Scientist: The target is an MGS-like domain-containing protein from Mesangiospermae, possibly just one domain of it: MLDGCVKNLHPKVHGGILARRNLKHHMEALNEHEIGTIDVVVVNLYPFYDKVSSTSGISFEDGIENIDIGGLAMIRAAAKNHRYVLVKVDPKDYPELLEYLKGNQGDEMFCRKLAWKAFECVASYCSEVSEWLWKQTGVGSIFKGRAS

The starting design is an antibody Fv: VH: QVQLQQSDAELVKPGASVKISCKASGYTFTDYFIHWAKQKPEQGLEWIGYIDPENGGTKYNEKFKGKATLTADKSSSTAYMQLNSLTSEDSAVYFCKRTPKHHWGQGTTLTVSS VL: DIQMTQSPASLSVSVGETVTITCRASENIDNWLAWYQQKQGKSPQLLVYAADRLDDGVPSRFSGSGSGTQYSLKINSLQSEDFGSYYCQHGYGDTITFGGGTRLEIK

Modelled complex:
């Protein structure tokens, strides 16, 4: 189980998110494997850089353990299937989620906006991880003389 | 409670412009689209376009490009539709609508008369 | 652009009858279809979304059905408060089109 690192990557979770509801062979595949659909994905990614930056002296190993894998994968899967899956990544939206679930799902244009916001969130998160990893290389010590 | 309060009815002359407002309350204005629709008594509902108040992005029905301009003011939680070069064919009731989770404004009657 | 052909344009019926209104799209709209009711002088109100899901508070005598390009709104045991105008609307892709409307009148 890789210390729980792969739980959110389980085929039943991703199958339930990624299945296109209008395609019979997708829905038949879910039924064959006894997989239910997942119509809403809500993931709150803790800002990576805030976590590793606010903890002065965090070890490289601890920084690595703080990299989110499963949450990012679920966000990307839901955004890829935005026609059928609602994806929410902003905690401020949670109180309104119940109203949205009761509301109109007939506006594909808004689902496209949510997909864009989801990928923007992932891109920002990955940029922070990349910058942090860059600082952990030997190149970071070379840049000390350039501090300004 | 969600509310979309539209500006009062307008009586204008042909060739003029008008700006109809739609003030939102009871929800986070930038989290939802605002759509606009036109209704003439004998012709039903026509979609004009939408605006995303978060970034100002718009999409228009081709029939209304050049006729309508959609804007939004985040600070006042108000969407606007400007109609240009008015003719009698523009006489109608105009609605704003939030999506998703529908709420409609009360409508603004526009009368274009010489 | 996706055209929505709604029929009939008007209907004169009695309380207690069953009514079916149809809406046909020029392309597959994949159940991105809503039905609205509009009373005289009022704003439209949502009845059905996603082709077959009733909005909260809508009486169960209303039902939506269909898929692909063919959709229907059915009203069983029509009540006096059901008279008014009905519109379908697609939200597929990046455009929106309303059907031409159906005026439902008391006979």
């Amino acid at each position: 189980m890789l210390d729980g690192c792969v739980k959110n990557l389980h085929p039943k979770v991703h199958g339930g998110i990624l299945a296109r509801r209008n395609l019979k062979h997708h829905m038949e595949a879910l039924n064959e494997h006894e997989i239910g659909t997942i119509d809403v994905v809500v993931v709150n990614l803790y800002p990576f850089y805030d976590k590793v930056s606010s903890t002065s002296g965090i070890s490289f190993e601890d920084g690595i353990e703080n990299i989110d894998i499963g949450g990012l994968a679920m966000i990307r899967a839901a955004a890829k299937n935005h026609r059928y899956v609602l994806v929410k990544v902003d905690p401020k939206d949670y109180p309104e989620l119940l109203e949205y679930l009761k509301g109109n799902q007939g506006d594909e244009m808004f689902c496209r906006k949510l997909a864009w916001k989801a990928f923007e969130c992932v891109a920002s998160y990955c940029s922070e991880v990349s910058e942090w990893l860059w600082k952990q290389t030997g190149v970071g010590s070379i840049f000390k003389g350039r501090a300004s | 409670q969600v509310q979309l309060q539209q500006s009062d009815a307008e009586l204008v002359k042909p060739g003029a412009s008008v700006k109809i407002s739609c003030k939102a309350s009871g929800y986070t204005f930038t989290d939802y689209f605002i759509h606009w629709a036109k209704q003439k008594p004998e012709q039903g509902l026509e979609w004009i376009g939408y605006i995303d108040p978060e970034n100002g992005g718009t999409k228009y029905n081709e029939k209304f490009k050049g006729k309508a301009t959609l804007t939004a003011d985040k600070s006042s939680s108000t969407a606007y539709m400007q109609l240009n070069s008015l003719t009698s064919e523009d006489s109608a009731v105009y609605f704003c609508k939030r999506t998703p989770k529908h709420h409609w404004g009360q409508g603004t009657t526009l009368t274009v008369s010489s | 652009d996706i055209q929505m052909t709604q029929s009939p344009a008007s209907l004169s019926v009695s309380v207690g009858e069953t009514v079916t209104i149809t809406c046909r799209a020029s392309e597959n709209i994949d159940n991105w279809l809503a039905w609205y009711q509009q009373k005289q002088g009022k704003s439209p109100q949502l009845l059905v979304y996603a082709a077959d899901r009733l909005d909260d508070g809508v009486p169960s005598r209303f039902s939506g059905s269909g898929s692909g390009t063919q959709y229907s709104l059915k009203i069983n045991s029509l009540q006096s408060e059901d008279f008014g105008s009905y519109y379908c609307q697609h939200g597929y892709g990046d455009t929106i089109t309303f059907g031409g409307g159906t005026r439902l009148e008391i006979k």

How does it sit?

Colleague: All structures and binding outcomes here are computed predictions, with no affinity measurements behind them. Numbering is sequential along each chain, with H: for heavy, L: for light and no prefix for the target.

The Fv covers a mostly helical patch. H:Phe33 rests against Met109, Phe110 and Lys113, while H:Asp52 and H:Glu54 form salt bridges with that lysine. CDR-H3 reaches Glu99, Tyr100 and Asp107. On the light side, L:Trp32 spans Arg83, Gly106 to Glu108, and Cys111, and the CDR-L3 backbone hydrogen-bonds to Glu108.

Scientist: How would you describe the impact of the first trial, H:D31E with H:E54D, on binding?

Colleague: Negligible, as predicted. In CDR-H1, the longer H:Glu31 touches Glu96 but remains close to like charges there and at Asp93. In CDR-H2, the shorter H:Asp54 keeps the Lys113 salt bridge and loses the one to Lys117. The starting design remains the running best.

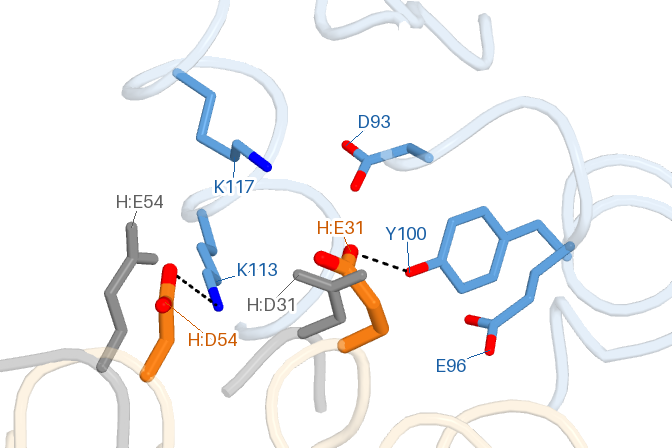
H:D31E and H:E54D near Asp93, Glu96, Lys113 and Lys117, with old side chains gray, new ones orange and target residues blue. The close-ups each come from a single predicted structure, whose polar contacts are dashed; a bond that most other predictions lack is treated as absent in the text.

Scientist: Would H:Y27F with H:F33Y be a gain or a loss?

Colleague: A large predicted loss, with no reliable pose. Both are in CDR-H1, where H:Tyr27 has no steady contact. The hydroxyl added at H:33 may fit poorly against nonpolar Met109 and Phe110, though either substitution could be responsible.

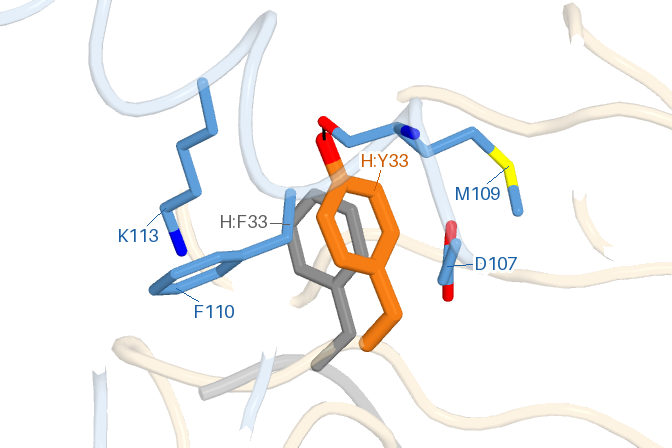
H:F33Y with Met109, Phe110 and Lys113.

Scientist: Tighter or looser binding after H:T99S with L:Y92E?

Colleague: Much looser, by prediction, and the pose is uncertain. H:Thr99 in CDR-H3 hydrogen-bonds to Asp107, as serine also could. L:Tyr92 in CDR-L3 lies against Arg83 and hydrogen-bonds to it. Glutamate removes that ring and brings negative charge near Glu108, making it my main suspect.

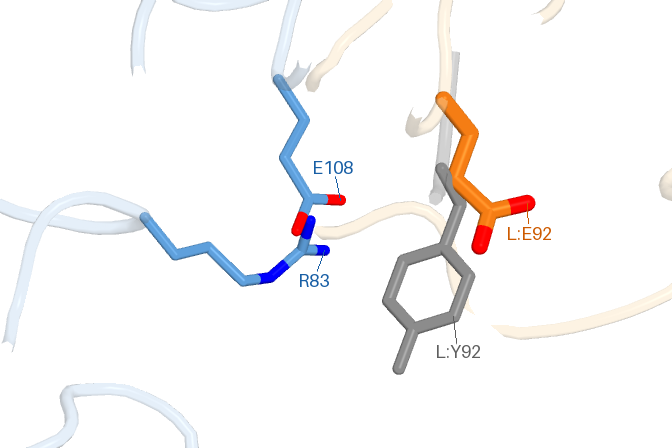
L:Y92E with Arg83 and Glu108.

Scientist: If we make H:Y32I and H:D52E, do we lose affinity?

Colleague: Yes, predicted affinity falls, and no clear pose emerges. Isoleucine cannot make H:Tyr32's hydrogen bond to Glu96, and glutamate's extra length may misalign the salt bridge that H:Asp52 makes with Lys113.

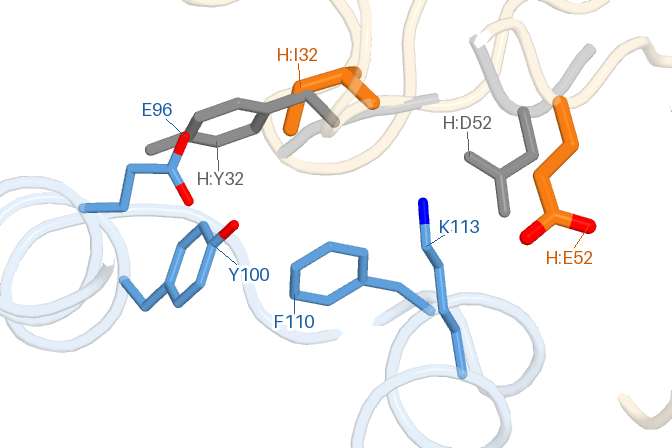
H:Y32I and H:D52E with Glu96, Tyr100 and Lys113.

Scientist: What is the impact of L:D30H with L:T95F?

Colleague: Negative, the predictions say, with the placement unresolved. L:Asp30 in CDR-L1 touches Asn22, pairs with Arg83 and hydrogen-bonds to Tyr84. Histidine lacks the charge for that pairing. L:Thr95 has no steady contact, but a bulky ring there might disturb CDR-L3.

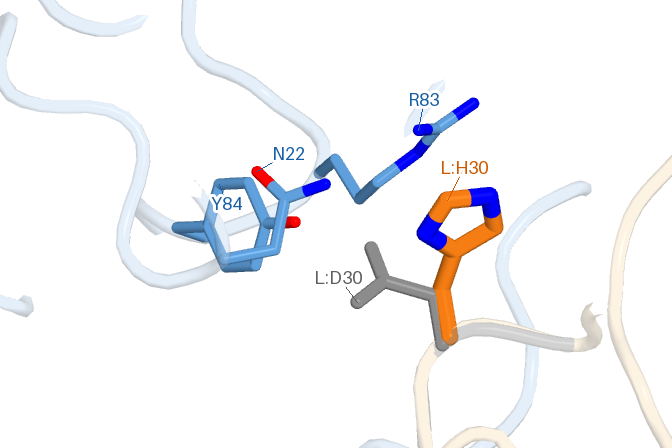
L:D30H overlaid on the earlier design's pose, with Asn22, Arg83 and Tyr84.

Scientist: Would H:F33L with H:E54R be a gain or a loss?

Colleague: A computed loss, without a trustworthy pose. Leucine offers Met109 and Phe110 less surface than the ring does. Arginine replaces the acid serving Lys113 and Lys117 with a charge that should repel both.

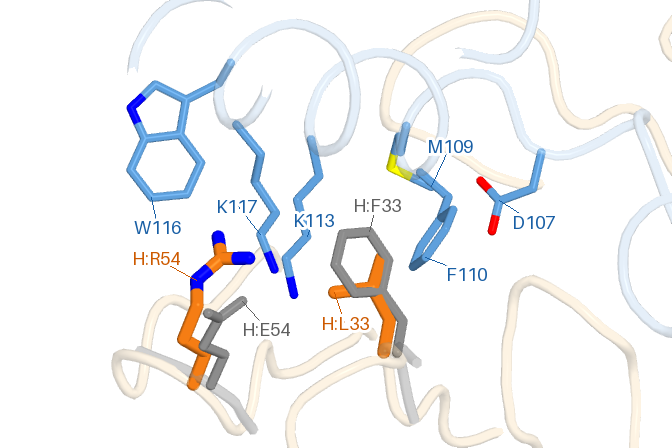
H:F33L and H:E54R overlaid on the earlier design's pose, with Met109, Phe110, Lys113 and Lys117.

Scientist: Tighter or looser after H:P100I with L:W32V?

Colleague: Neither, really, as modelled. H:Ile100 keeps proline's contact with Phe110 and trades Tyr100 for Glu99. The small L:Val32 retains only Arg83 and Gly106. New contacts from H:Thr99 to Asp107 and Phe110, and a backbone hydrogen bond between H:Lys101 and Gln105, may compensate. The running best is unchanged.

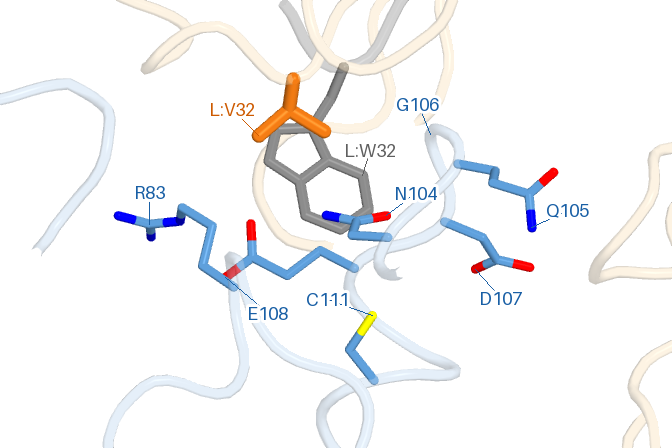
L:W32V with Arg83, Gly106, Asp107, Glu108 and Cys111.

Scientist: If we make H:D52E and L:W32N, do we lose affinity?

Colleague: Yes, predicted affinity falls sharply, and the Fv has no convincing placement. This lengthens the acid beside Lys113 again while replacing tryptophan's broad face with a small polar group, so both chains may lose their fit.

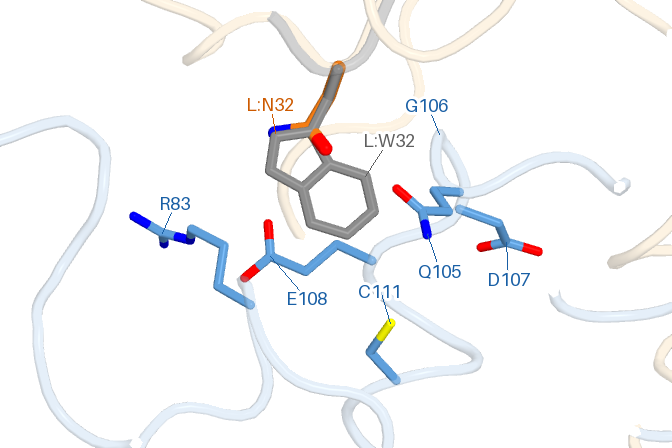
L:W32N overlaid on the earlier design's pose, with Arg83, Gly106, Asp107, Glu108 and Cys111.

Scientist: How would you describe the impact of L:Y49R with L:D94L?

Colleague: Strongly negative, by prediction. Framework residue L:Tyr49 rests on Asn104 and Gln105, and L:Asp94 in CDR-L3 on Met109. Arginine may be a poor substitute for the ring, while leucine ought to suit methionine. With no dependable pose, the cause stays open.

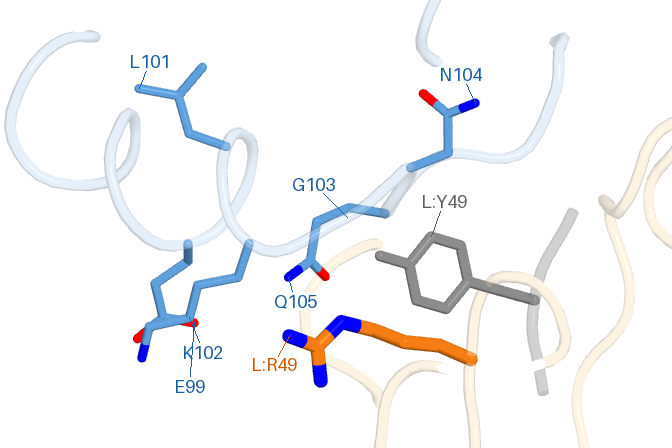
L:Y49R with Lys102, Asn104 and Gln105.

Scientist: Gain or loss for L:R53T with L:Y92N?

Colleague: A large predicted loss, with the pose in doubt. L:Arg53 in CDR-L2 has no steady contact at this stage. Asparagine at L:92 can hydrogen-bond but cannot offer Arg83 an aromatic face, which may be what matters.

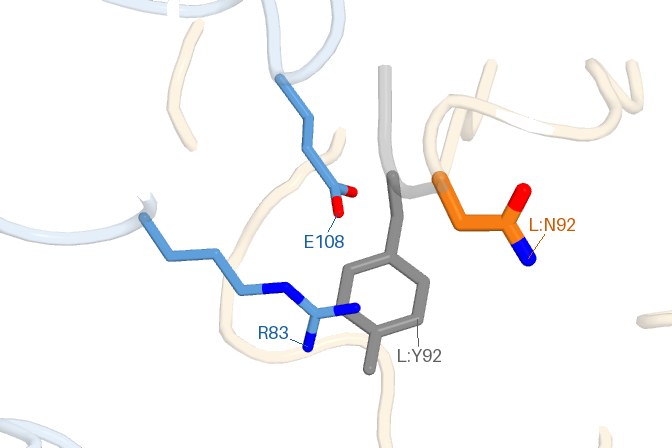
L:Y92N with Arg83 and Glu108.

Scientist: Tighter or looser after H:K101R with L:G91N?

Colleague: Tighter, the predictions say. H:Arg101 keeps lysine's salt bridge to Glu99 and also leans on Lys102, despite their like charges. L:Asn91 exchanges glycine's backbone hydrogen bond with Glu108 for a bond to the Gly106 backbone. Elsewhere, H:Asp31 leaves Glu96 and hydrogen-bonds to Tyr100, and H:Glu54 reaches Trp116, though L:Tyr92 no longer lies against Arg83. The wider heavy-chain contact may explain the gain. Both substitutions enter the running best.

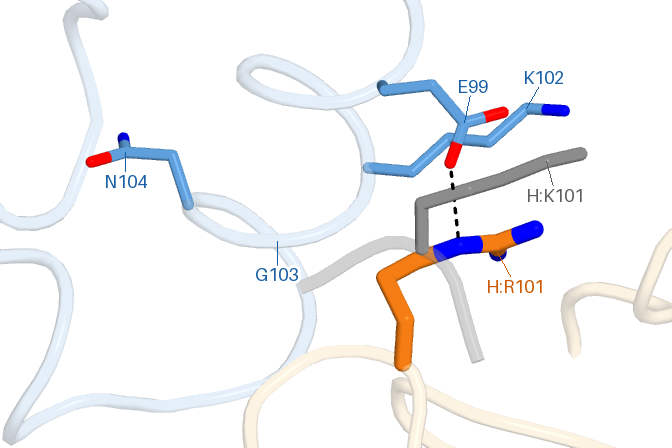
H:K101R with Glu99, Lys102 and Gly103.

Scientist: If we now make H:T99H and L:W32K, do we lose affinity?

Colleague: Yes, modelled affinity falls. H:His99 keeps the Asp107 hydrogen bond and adds packing there. But L:Lys32 touches only Gly106, where tryptophan covers Gln105 to Glu108 and Cys111. L:Asn91 also loses its bond to Gly106. Lysine finds no salt bridge with the nearby acids, so the lost surface may go uncompensated.

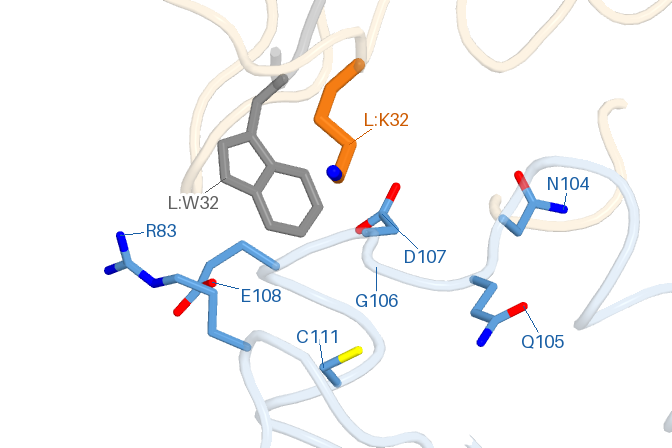
L:W32K with Gln105, Gly106, Asp107, Glu108 and Cys111.

Scientist: What impact do L:D94E and L:I96Q have together?

Colleague: Positive, by prediction. L:Glu94 rests on Met109 as aspartate does, and L:Gln96 just grazes Asp107, where isoleucine has no steady contact. These small CDR-L3 changes explain little themselves. The benefit may be indirect: H:Asp31 gains a salt bridge to Lys117, and both it and H:Tyr32 settle against Tyr100, although H:Thr99 loses its Asp107 hydrogen bond. The pair joins the running best.

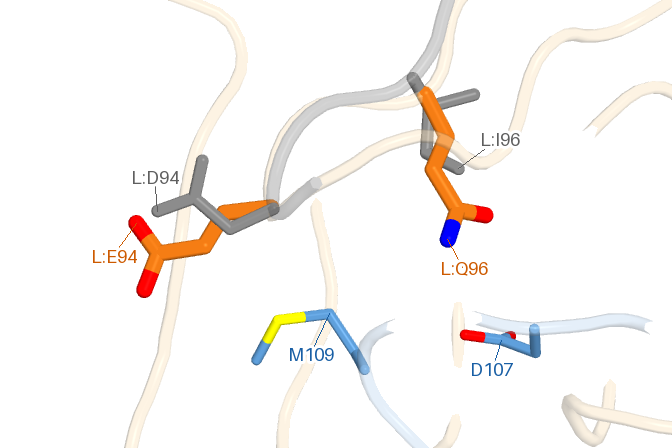
L:D94E and L:I96Q with Asp107 and Met109.

Scientist: Would H:D52E with H:E54L be a gain or a loss?

Colleague: A large computed loss, with no settled pose. Leucine might suit Trp116, but it cannot form H:Glu54's salt bridges to Lys113 and Lys117. H:D52E has now appeared in three losing pairs, which casts suspicion on it without isolating it.

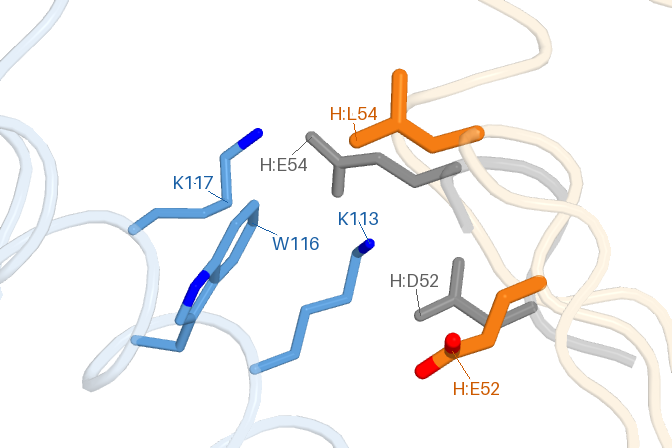
H:E54L and H:D52E overlaid on the earlier design's pose, with Lys113, Trp116 and Lys117.

Scientist: Tighter or looser after L:Y92H with L:G93Y?

Colleague: Looser, as predicted. L:His92 hydrogen-bonds to Glu108, which tyrosine now lies against. L:Tyr93 keeps glycine's backbone bond to Glu108 and reaches Arg112. H:Arg101 loses Gly103 and L:Trp32 loses Gln105, but the contacts give no clear explanation. The loop may prefer glycine's flexibility or the larger ring at L:92.

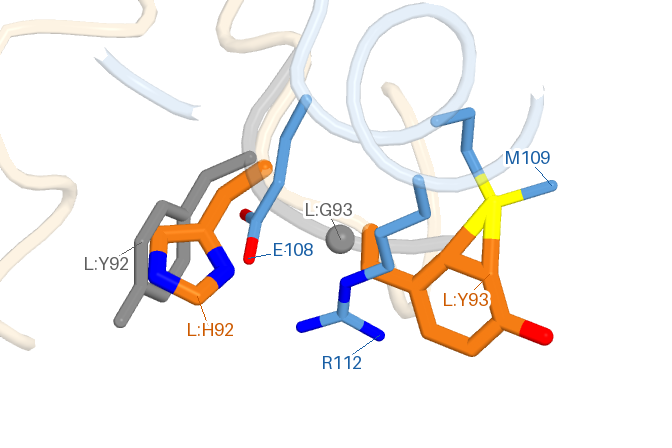
L:G93Y and L:Y92H with Glu108, Met109 and Arg112.

Scientist: If we make H:Y50F and H:T99S, do we lose affinity?

Colleague: No, we are predicted to gain it. H:Phe50 in CDR-H2 only brushes Met109, like tyrosine. H:Ser99 hydrogen-bonds to Asp107, which threonine by now hardly reaches, perhaps fitting better without the methyl group. L:Trp32 picks up Cys111, and L:Asn91 swaps its Gly106 bond for a backbone bond with Glu108, while L:Asp30 loses its Arg83 salt bridge. Both substitutions join the running best. Serine's tolerance here also points to L:Y92E in their earlier pairing, though the background differs.

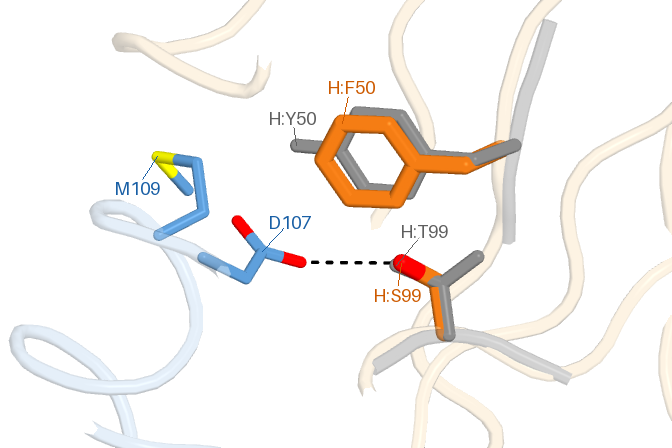
H:T99S and H:Y50F with Asp107 and Met109.

Scientist: How would you describe the impact of L:W32E with L:A50T?

Colleague: Strongly negative, the predictions say. L:Glu32 forms a salt bridge with Arg83 but sits near the like-charged Glu108. Of tryptophan's packing across Arg83, Asn104 to Glu108, and Cys111, only Gly106 remains. L:Thr50 in CDR-L2 skims Gln105, as alanine does. Lost surface and repulsion probably outweigh the new bridge.

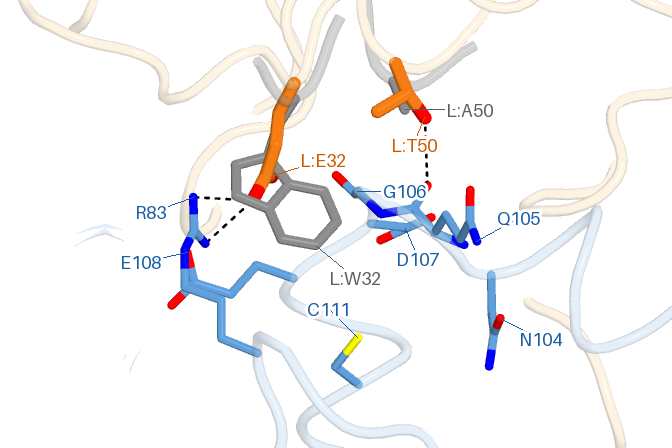
L:W32E and L:A50T with Arg83, Gln105, Gly106, Asp107 and Glu108.

Scientist: Which design is best overall?

Colleague: The one carrying H:Y50F, H:T99S, H:K101R, L:G91N, L:D94E and L:I96Q. Its predicted binding is far better than the start's, with moderate confidence in the interface. Its sequence is: VH: QVQLQQSDAELVKPGASVKISCKASGYTFTDYFIHWAKQKPEQGLEWIGFIDPENGGTKYNEKFKGKATLTADKSSSTAYMQLNSLTSEDSAVYFCKRSPRHHWGQGTTLTVSS VL: DIQMTQSPASLSVSVGETVTITCRASENIDNWLAWYQQKQGKSPQLLVYAADRLDDGVPSRFSGSGSGTQYSLKINSLQSEDFGSYYCQHNYGETQTFGGGTRLEIK

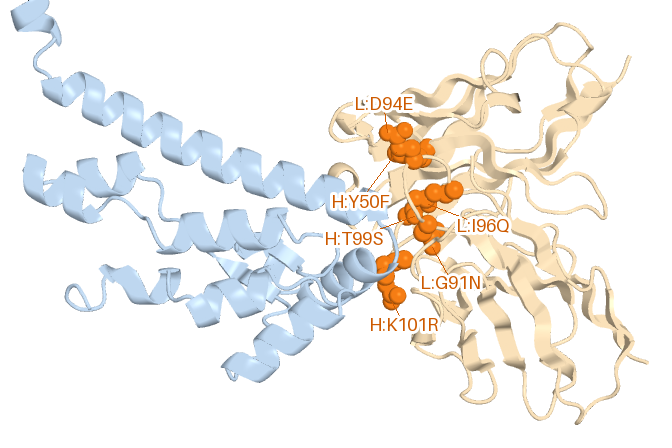
The final complex, with the target pale blue, the binder pale orange and side chains that differ from the start as orange spheres.

Scientist: What does this target want from a binder?

Colleague: The predictions favor acids facing Lys113 and Lys117, namely H:Asp31, H:Asp52 and H:Glu54, though aspartate is tolerated at H:54. They favor aromatic rings at H:Tyr32 and H:Phe33 against Tyr100, Met109 and Phe110, and a positive charge at H:101 for Glu99. Asp107 takes hydrogen bonds from H:Ser99 and L:Gln96, while Glu108 is held by the backbone of L:Asn91 and L:Gly93, with L:Tyr92 alongside. L:Trp32 supplies the broadest packing. Valine there breaks even when paired with H:P100I, but every polar or charged replacement tried belongs to a losing pair.

The predictions discourage those replacements, along with lengthening H:Asp52, removing the acid at H:54, or replacing H:Phe33 or L:Tyr92. Because every substitution comes with a partner, these preferences are inferences about single positions.